Scientist: A proline in a loop of the target, pyridoxamine 5'-phosphate oxidase, marks this site, which continues across several strands.

The target sequence is: MADWQTFAAAAPSLADRVRTRFTSAESHILATLRRDGSPRVSGSEVNFQGTSLYIGSMSNAVKARDLLRDPRFALHAHPGDPTTDGDAKLAGLATEVTDPVLVAQIVGGGEQSGGEPGGGEGSGGEGSGGEQGGGEQAVEEQSHLFHLDIREAALTWVADNTLFVESWKEGRGLVRFARPDNGPAIRTDLD

The starting minibinder, 65 residues long, is: GKTLLEEYREYAKKFADKFKKGLENVEYDVIKVDGEYALVISFEIDGESFDAIFAMAAVKRYMNR

Structure prediction before any mutation:
């Protein structure tokens, strides 16, 4: 159960570079799982708030339904420069934030609203058989918010004639591979 | 003449070939992401799999340095 803060404490240099990649573009690539276990790829923004990492979604988005059913995700940063930026990946579990006070703080605190005056309604209803008939009518949420726990992180980059990968996995720790173009890859365990 | 995609595929191959000797199961392609071309490359090191996506304009600059 490594949240962002735990990952960053374990691998601070890697976490800084990963954060930079995920904050240098507006949209990134999110992978989620369909009901039958097959993958789905979609766009997603990320939200670093305090010491935590979140992703948001419209209430009727299929990626949100995927994550509510199966919280496993993979996230790939928007393509960047191999020398200055590197390429960042995260994988782990995305768990919905259900506390409305916390949701309001994260979504509304420093974040601008969408700006469109006509916004707020979702598209048509869902055809699923999961209707709830018992409760009173709640104010409909326009979004879902998911907290990310990090199981894996990787950064791949090049410097001079060497390809580097730094790979962190919960339980294993941080490893760096260095692959010069004229020799074998060299593994270094970093703690 | 040579299209941009054809040129980028040549640079993608050069990039992959540059590092291929120390990597296992190297695969690459050039794809279009949000209107821009990107290198997708995958490989293995010590049995562990990795992949990366880089902007092709930046790959070309790197290969020409």
């Amino acid at each position: 159960m490594a949240d962002w803060q735990t990952f960053a404490a374990a691998a601070p240099s890697l976490a800084d570079r990963v954060r930079t990649r995920f904050t240098s573009a507006e949209s990134h690539i999110l992978a989620t799982l369909r009901r039958d276990g097959s993958p789905r790829v979609s766009g997603s923004e990320v939200n670093f708030q305090g010491t935590s990492l979140y992703i948001g979604s419209m209430s009727n988005a299929v990626k949100a339904r995927d994550l509510l059913r199966d919280p496993r995700f993979a996230l790939h940063a928007h393509p960047g420069d191999p020398t200055t930026d590197g390429d960042a990946k995260l994988a782990g579990l995305a768990t919905e934030v259900t506390d409305p006070v916390l949701v309001a703080q994260i979504v509304g605190g420093g974040e601008q609203s969408g700006g469109e005056p006509g916004g707020g309604e979702g598209s048509g209803g869902e055809g699923s058989g999961g209707e709830q008939g018992g409760g009173e009518q709640a104010v409909e949420e326009q979004s879902h918010l998911f907290h990310l726990d990090i199981r894996e992180a990787a950064l791949t980059w090049v410097a001079d004639n060497t390809l580097f990968v730094e790979s962190w996995k919960e339980g294993r720790g941080l490893v760096r591979f260095a692959r010069p173009d004229n020799g074998p890859a060299i593994r270094t365990d970093l703690d | 003449g040579k299209t941009l995609l054809e040129e980028y595929r040549e640079y993608a191959k050069k990039f992959a070939d540059k590092f291929k000797k120390g990597l296992e199961n190297v695969e690459y392609d050039v794809i279009k992401v949000d209107g821009e071309y990107a290198l997708v490359i995958s490989f293995e090191i010590d049995g562990e799999s990795f992949d990366a996506i880089f902007a092709m304009a930046a790959v070309k600059r790197y290969m020409n340095r």

How do they meet?

Colleague: That proline is P82. The binder's third strand runs beside its loop, while the second strand and both helices add contacts. Nothing here is measured in a lab: structures and effects alike are computed predictions.

Scientist: Take K to T at position 20, in a binder loop. The lysine only grazes target R179. What happens?

Colleague: Predicted affinity increases, and this mutant becomes the incumbent, the design that replacements are made on and compared with. T20 just brushes target L163 and R179, so the benefit may be indirect. Binder F15 gains contact with target P82, K21 a backbone hydrogen bond to R179, and D46 a salt bridge with R187, although some contacts with target D160 and D181 go.

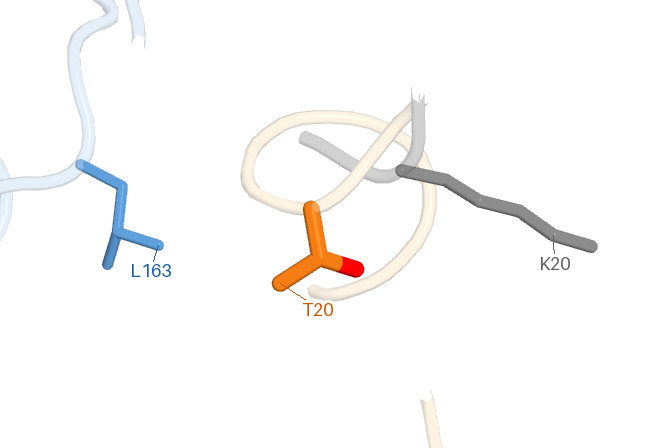
K to T at position 20 near target L163, with the old side chain gray, the new one orange and the target blue. The close-ups each come from a single predicted structure, whose polar contacts are dashed; only those that persist from model to model count as bonds in the text.

Scientist: What about F to I at position 54? This third-strand ring lies against target P82, G86, D87 and T156.

Colleague: Predicted binding is greatly reduced. Of those partners, isoleucine keeps only P82, and binder E48 loses its hydrogen bond to target S167. The shorter side chain probably cannot span the gap between the target's loop and strands.

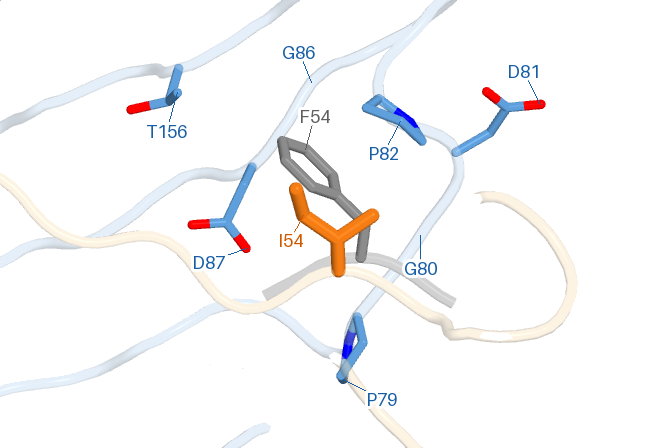
F to I at position 54, with target P82, G86, D87 and T156.

Scientist: On the same strand, A52 sits against target D87 and T156. How does A to Y at position 52 fare?

Colleague: Predicted affinity decreases sharply. Tyrosine keeps both contacts and even hydrogen-bonds to T156, but binder A38 and V59 lose contact with target P79 and P82, respectively. Its bulk may wedge the surfaces apart.

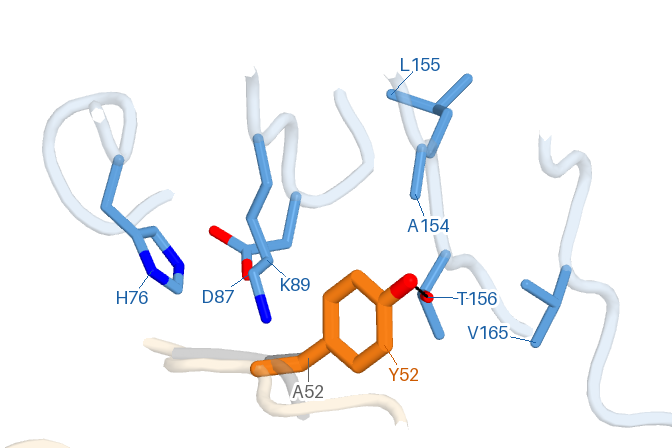
A to Y at position 52, with target H76, D87 and T156.

Scientist: Binder G22, in a loop, has no lasting contact with the target. And G to Y at position 22?

Colleague: Predicted binding is essentially unchanged, so glycine stays. The ring reaches target N182, G183 and P184, and binder I45 meets target A185, while binder F19 loses target L163. The gains may be too peripheral to matter, or offset by the loss.

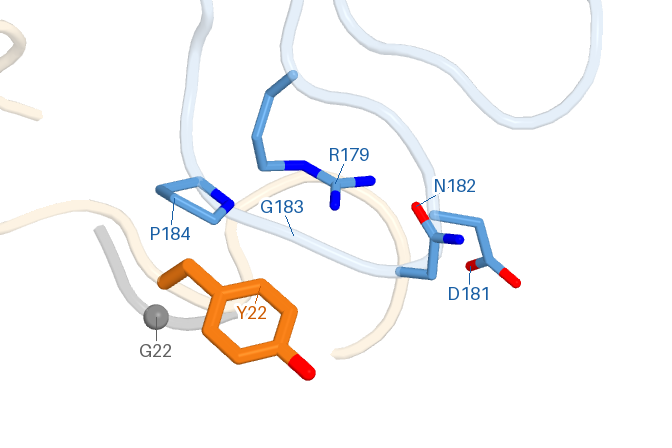
G to Y at position 22, with target N182, G183 and P184.

Scientist: In the binder's second helix, A58 rests on target D81. What does A to S at position 58 do?

Colleague: Predicted affinity stays about level, and the incumbent stands. Serine also rests on D81, and is presumably small enough to fit the same space.

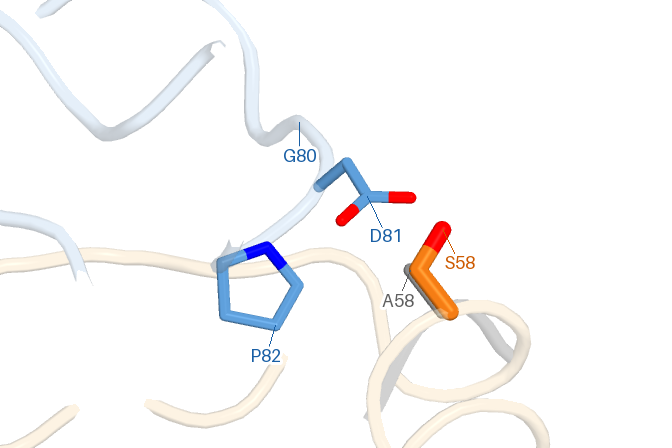
A to S at position 58, with target G80, D81 and P82.

Scientist: And V to I at position 33, where the binder's first strand touches target P79?

Colleague: Expected binding is much the same, so valine remains. Isoleucine only skims P79, which suggests that this contact contributes little.

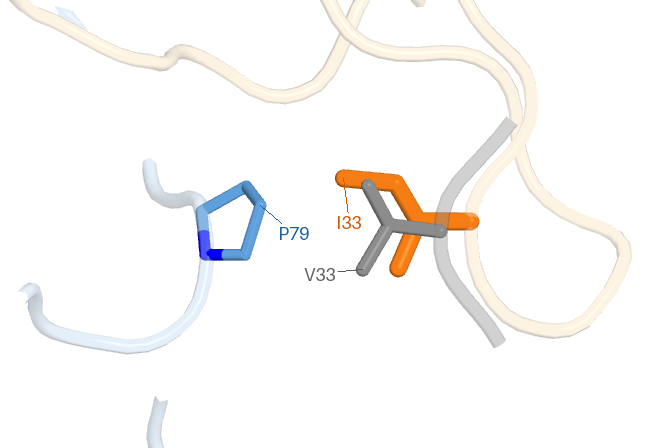
V to I at position 33, with target P79.

Scientist: Return to the alanine against target D81. What about A to I at position 58?

Colleague: That is expected to reduce affinity greatly. Isoleucine touches target D81 and P82, but binder R61 loses its salt bridge with D81, and more distant contacts with target L163 and S167 go too. Since serine is tolerated, the likely trouble is a bulky, branched side chain in a tight space.

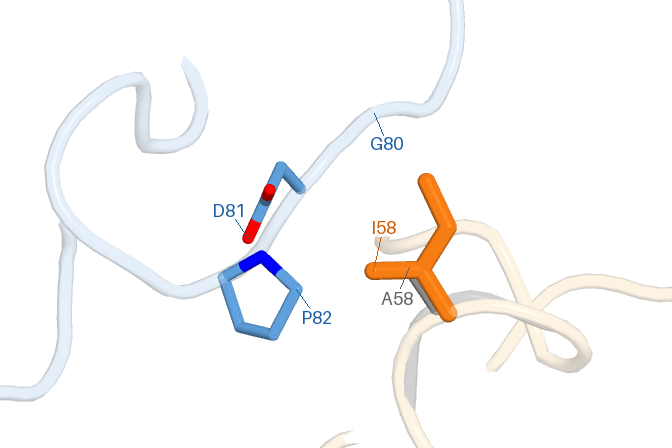
A to I at position 58, with target G80, D81 and P82.

Scientist: Consider F to L at position 54, replacing the ring that meets target P82, G86, D87 and T156.

Colleague: Predicted affinity decreases steeply. Like isoleucine, leucine holds only P82. Being hydrophobic is apparently not enough here, and the reach and flat face of the ring seem to matter.

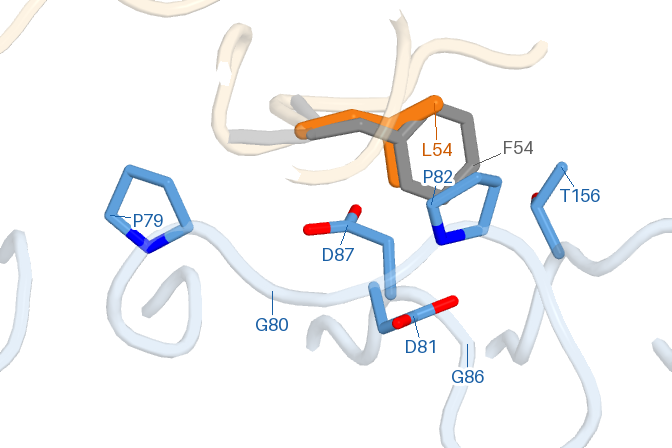
F to L at position 54, with target P82, G86, D87 and T156.

Scientist: Binder D51, on the third strand, forms a salt bridge with target K89. What follows from D to N at position 51?

Colleague: Predicted binding is about unchanged, and the mutant is not kept. Asparagine still lies against K89 and hydrogen-bonds to it, so the negative charge looks dispensable.

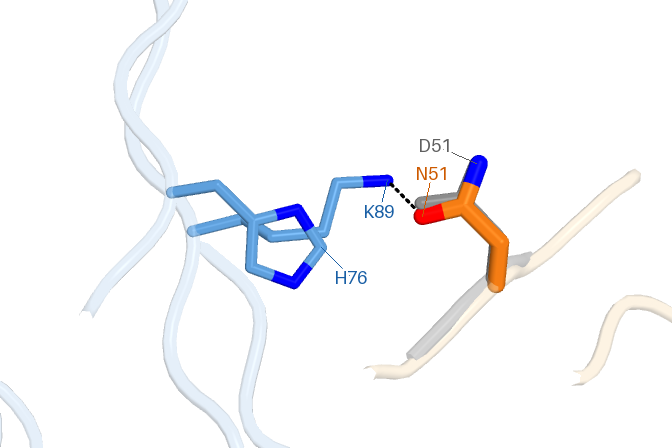
D to N at position 51, with target H76 and K89.

Scientist: How about A to L at position 52, the alanine facing target D87 and T156?

Colleague: There is a large decrease in predicted affinity. Leucine keeps both partners, but binder F54 loses target T156 and binder V59 loses target P82. Together with the tyrosine mutant, this suggests that the strand needs a small residue here to sit close.

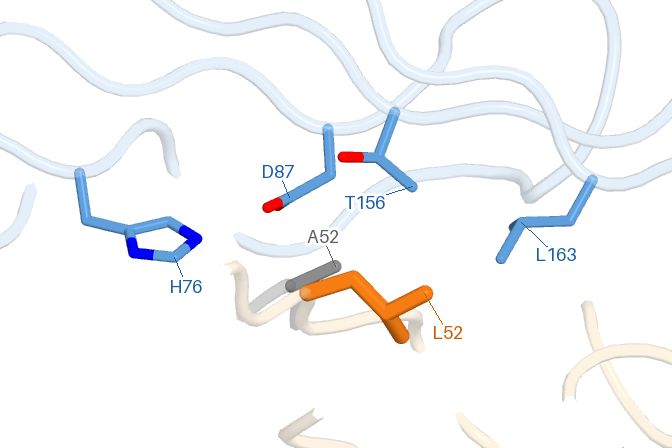
A to L at position 52, with target H76, D87, T156 and L163.

Scientist: In the binder's first helix, F15 touches target P82 and V158. What about F to L at position 15?

Colleague: Predicted binding is reduced. Leucine makes no stable contact with the target, probably because it is too short to reach the nonpolar surfaces that the ring covers.

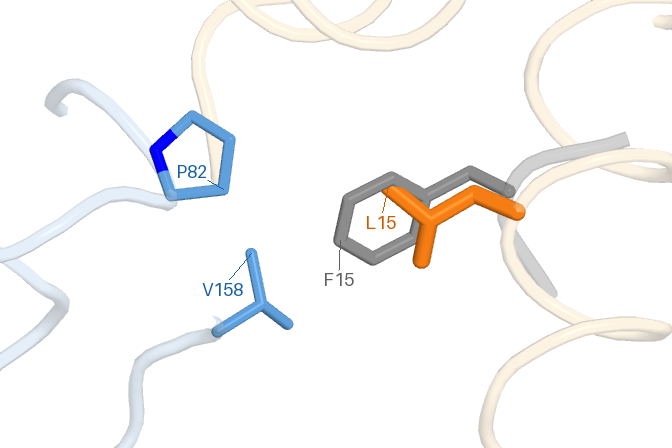
F to L at position 15, with target P82 and V158.

Scientist: Binder F43, on the second strand, lies over target L163 and V165. How does F to Y at position 43 compare?

Colleague: It is expected to reduce affinity. Tyrosine touches the same pair, while binder V59 loses target P82. The contacts explain little, but placing a hydroxyl beside two hydrophobic side chains may cost it favorable contact with water.

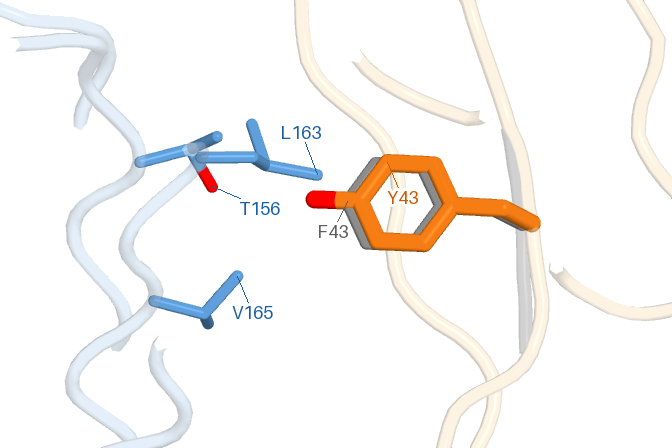
F to Y at position 43, with target T156, L163 and V165.

Scientist: Take D to T at position 51, again replacing the aspartate paired with target K89.

Colleague: Predicted binding is improved, and T51 joins T20 in the incumbent. Threonine makes only glancing contact with target H76, D87 and K89. The salt bridge is gone, as is binder V59's contact with target P82, so the contacts do not explain the gain. One possibility is that threonine, which branches close to the backbone, steadies the strand better than aspartate or asparagine.

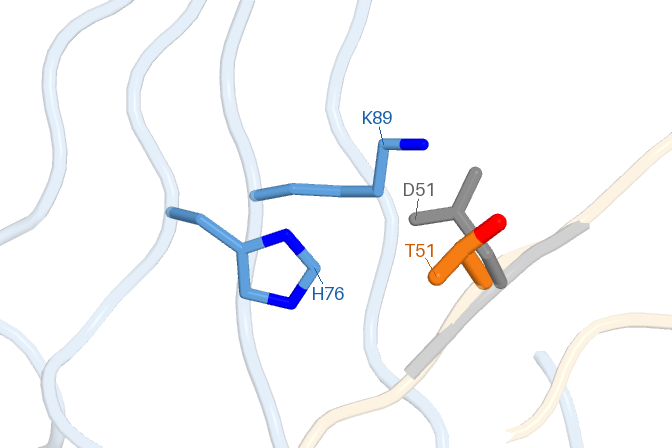
D to T at position 51, with target H76 and K89.

Scientist: Binder L23, in a loop, leans on target R179. What does L to Y at position 23 bring?

Colleague: Predicted affinity decreases. Tyrosine keeps R179 and adds target A185, so no lost contact accounts for it. Perhaps the loop accommodates a rigid ring less easily than leucine.

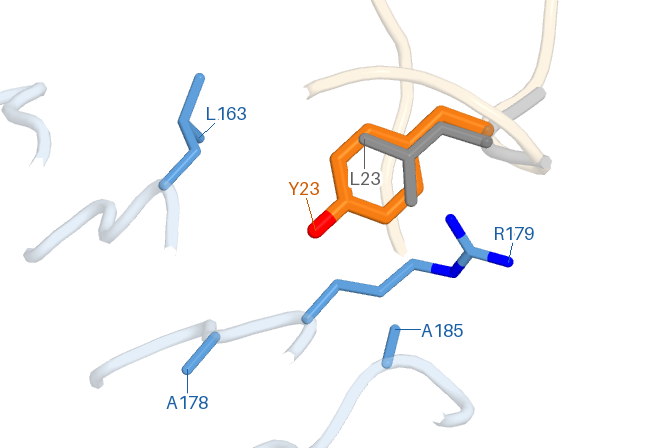
L to Y at position 23, with target R179 and A185.

Scientist: In the first helix, binder F19 contacts target V158, N161, T162 and L163, with a backbone hydrogen bond to R179. And F to N at position 19?

Colleague: This replacement is expected to enhance affinity, and the incumbent takes it up. Asparagine retains only V158 and the bond to R179, while binder K18 regains close contact with target D181. A smaller, polar residue may let the helix settle better, though the contacts leave the cause uncertain.

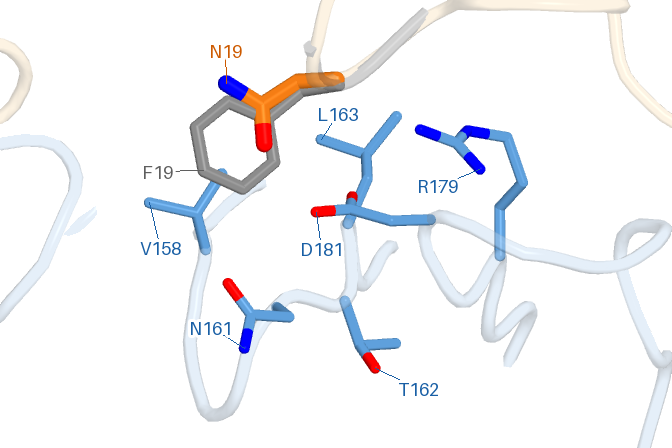
F to N at position 19, with target V158, N161, L163, R179 and D181.

Scientist: Binder D46, in a loop, touches target F177 and forms a salt bridge with R187. What about D to G at position 46?

Colleague: Predicted affinity hardly moves, and aspartate stays. Glycine has no salt bridge and scarcely reaches F177, and binder E48 loses its bond to target S167. New contacts may compensate: binder I45, E48 and F50 meet target A185, F177 and A154, respectively.

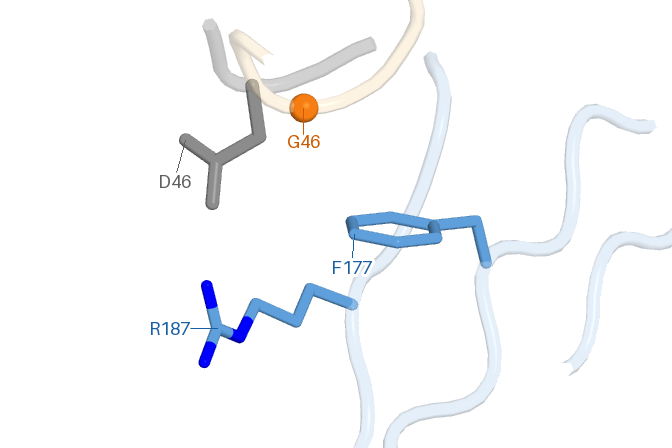
D to G at position 46, with target F177 and R187.

Scientist: And L to F at position 23, replacing the leucine against target R179?

Colleague: Predicted binding is strongly reduced. Phenylalanine touches target L163 and R179, binder N19 shifts from target V158 to L163, and binder K18 loses close contact with target D181. The ring may displace the end of the helix. Tyrosine also does poorly here, on an earlier incumbent, which points to aromatic bulk as the problem.

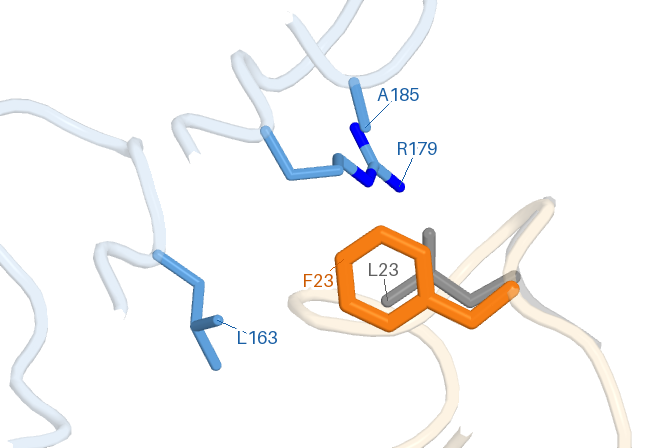
L to F at position 23, with target L163, R179 and A185.

Scientist: Which design comes out best overall?

Colleague: The incumbent carrying K to T at position 20, D to T at position 51 and F to N at position 19. Its predicted binding is greatly improved over the start, and its interface is modelled with confidence.

Its sequence is: GKTLLEEYREYAKKFADKNTKGLENVEYDVIKVDGEYALVISFEIDGESFTAIFAMAAVKRYMNR

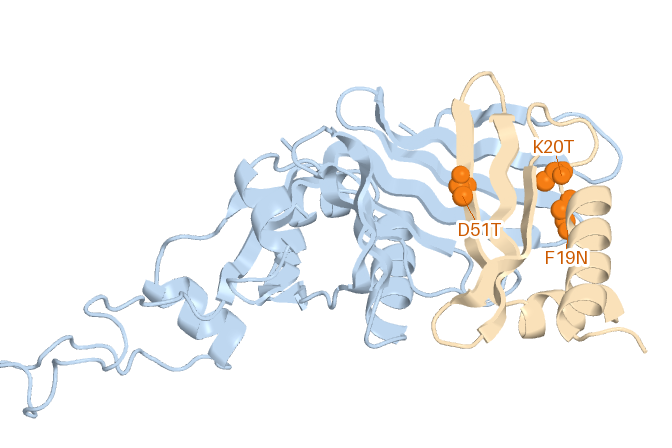
The whole final complex, with the target pale blue, the binder pale orange and the side chains that differ from the start as orange spheres.

Scientist: So what does this target want from a binder?

Colleague: The predictions favor a strand held close beside the target's P82 loop, with backbone hydrogen bonds from binder I53 to target D87 and from A55 to target G80. They favor phenylalanine at binder positions 54 and 15, reaching from P82 to target T156 and V158, respectively, and at 43, over target L163 and V165. Binder F50 covers target V165 and F177, while E48 pairs with target K169 and R172, R61 with D81, and K18 with D181, though no mutant tests these directly.

Elsewhere on the binder, the favored choices are alanine at 52, alanine or serine at 58, leucine at 23, threonine at 20 and 51, and asparagine at 19. The salt bridges at 46 and 51 appear optional. The predictions argue against bulk at 52 or 58, aromatic rings at 23, a hydroxyl on the ring at 43, and shorter aliphatic side chains at 15 or 54. Extra contact alone is a poor guide, since none of the retained replacements gains a firm contact of its own.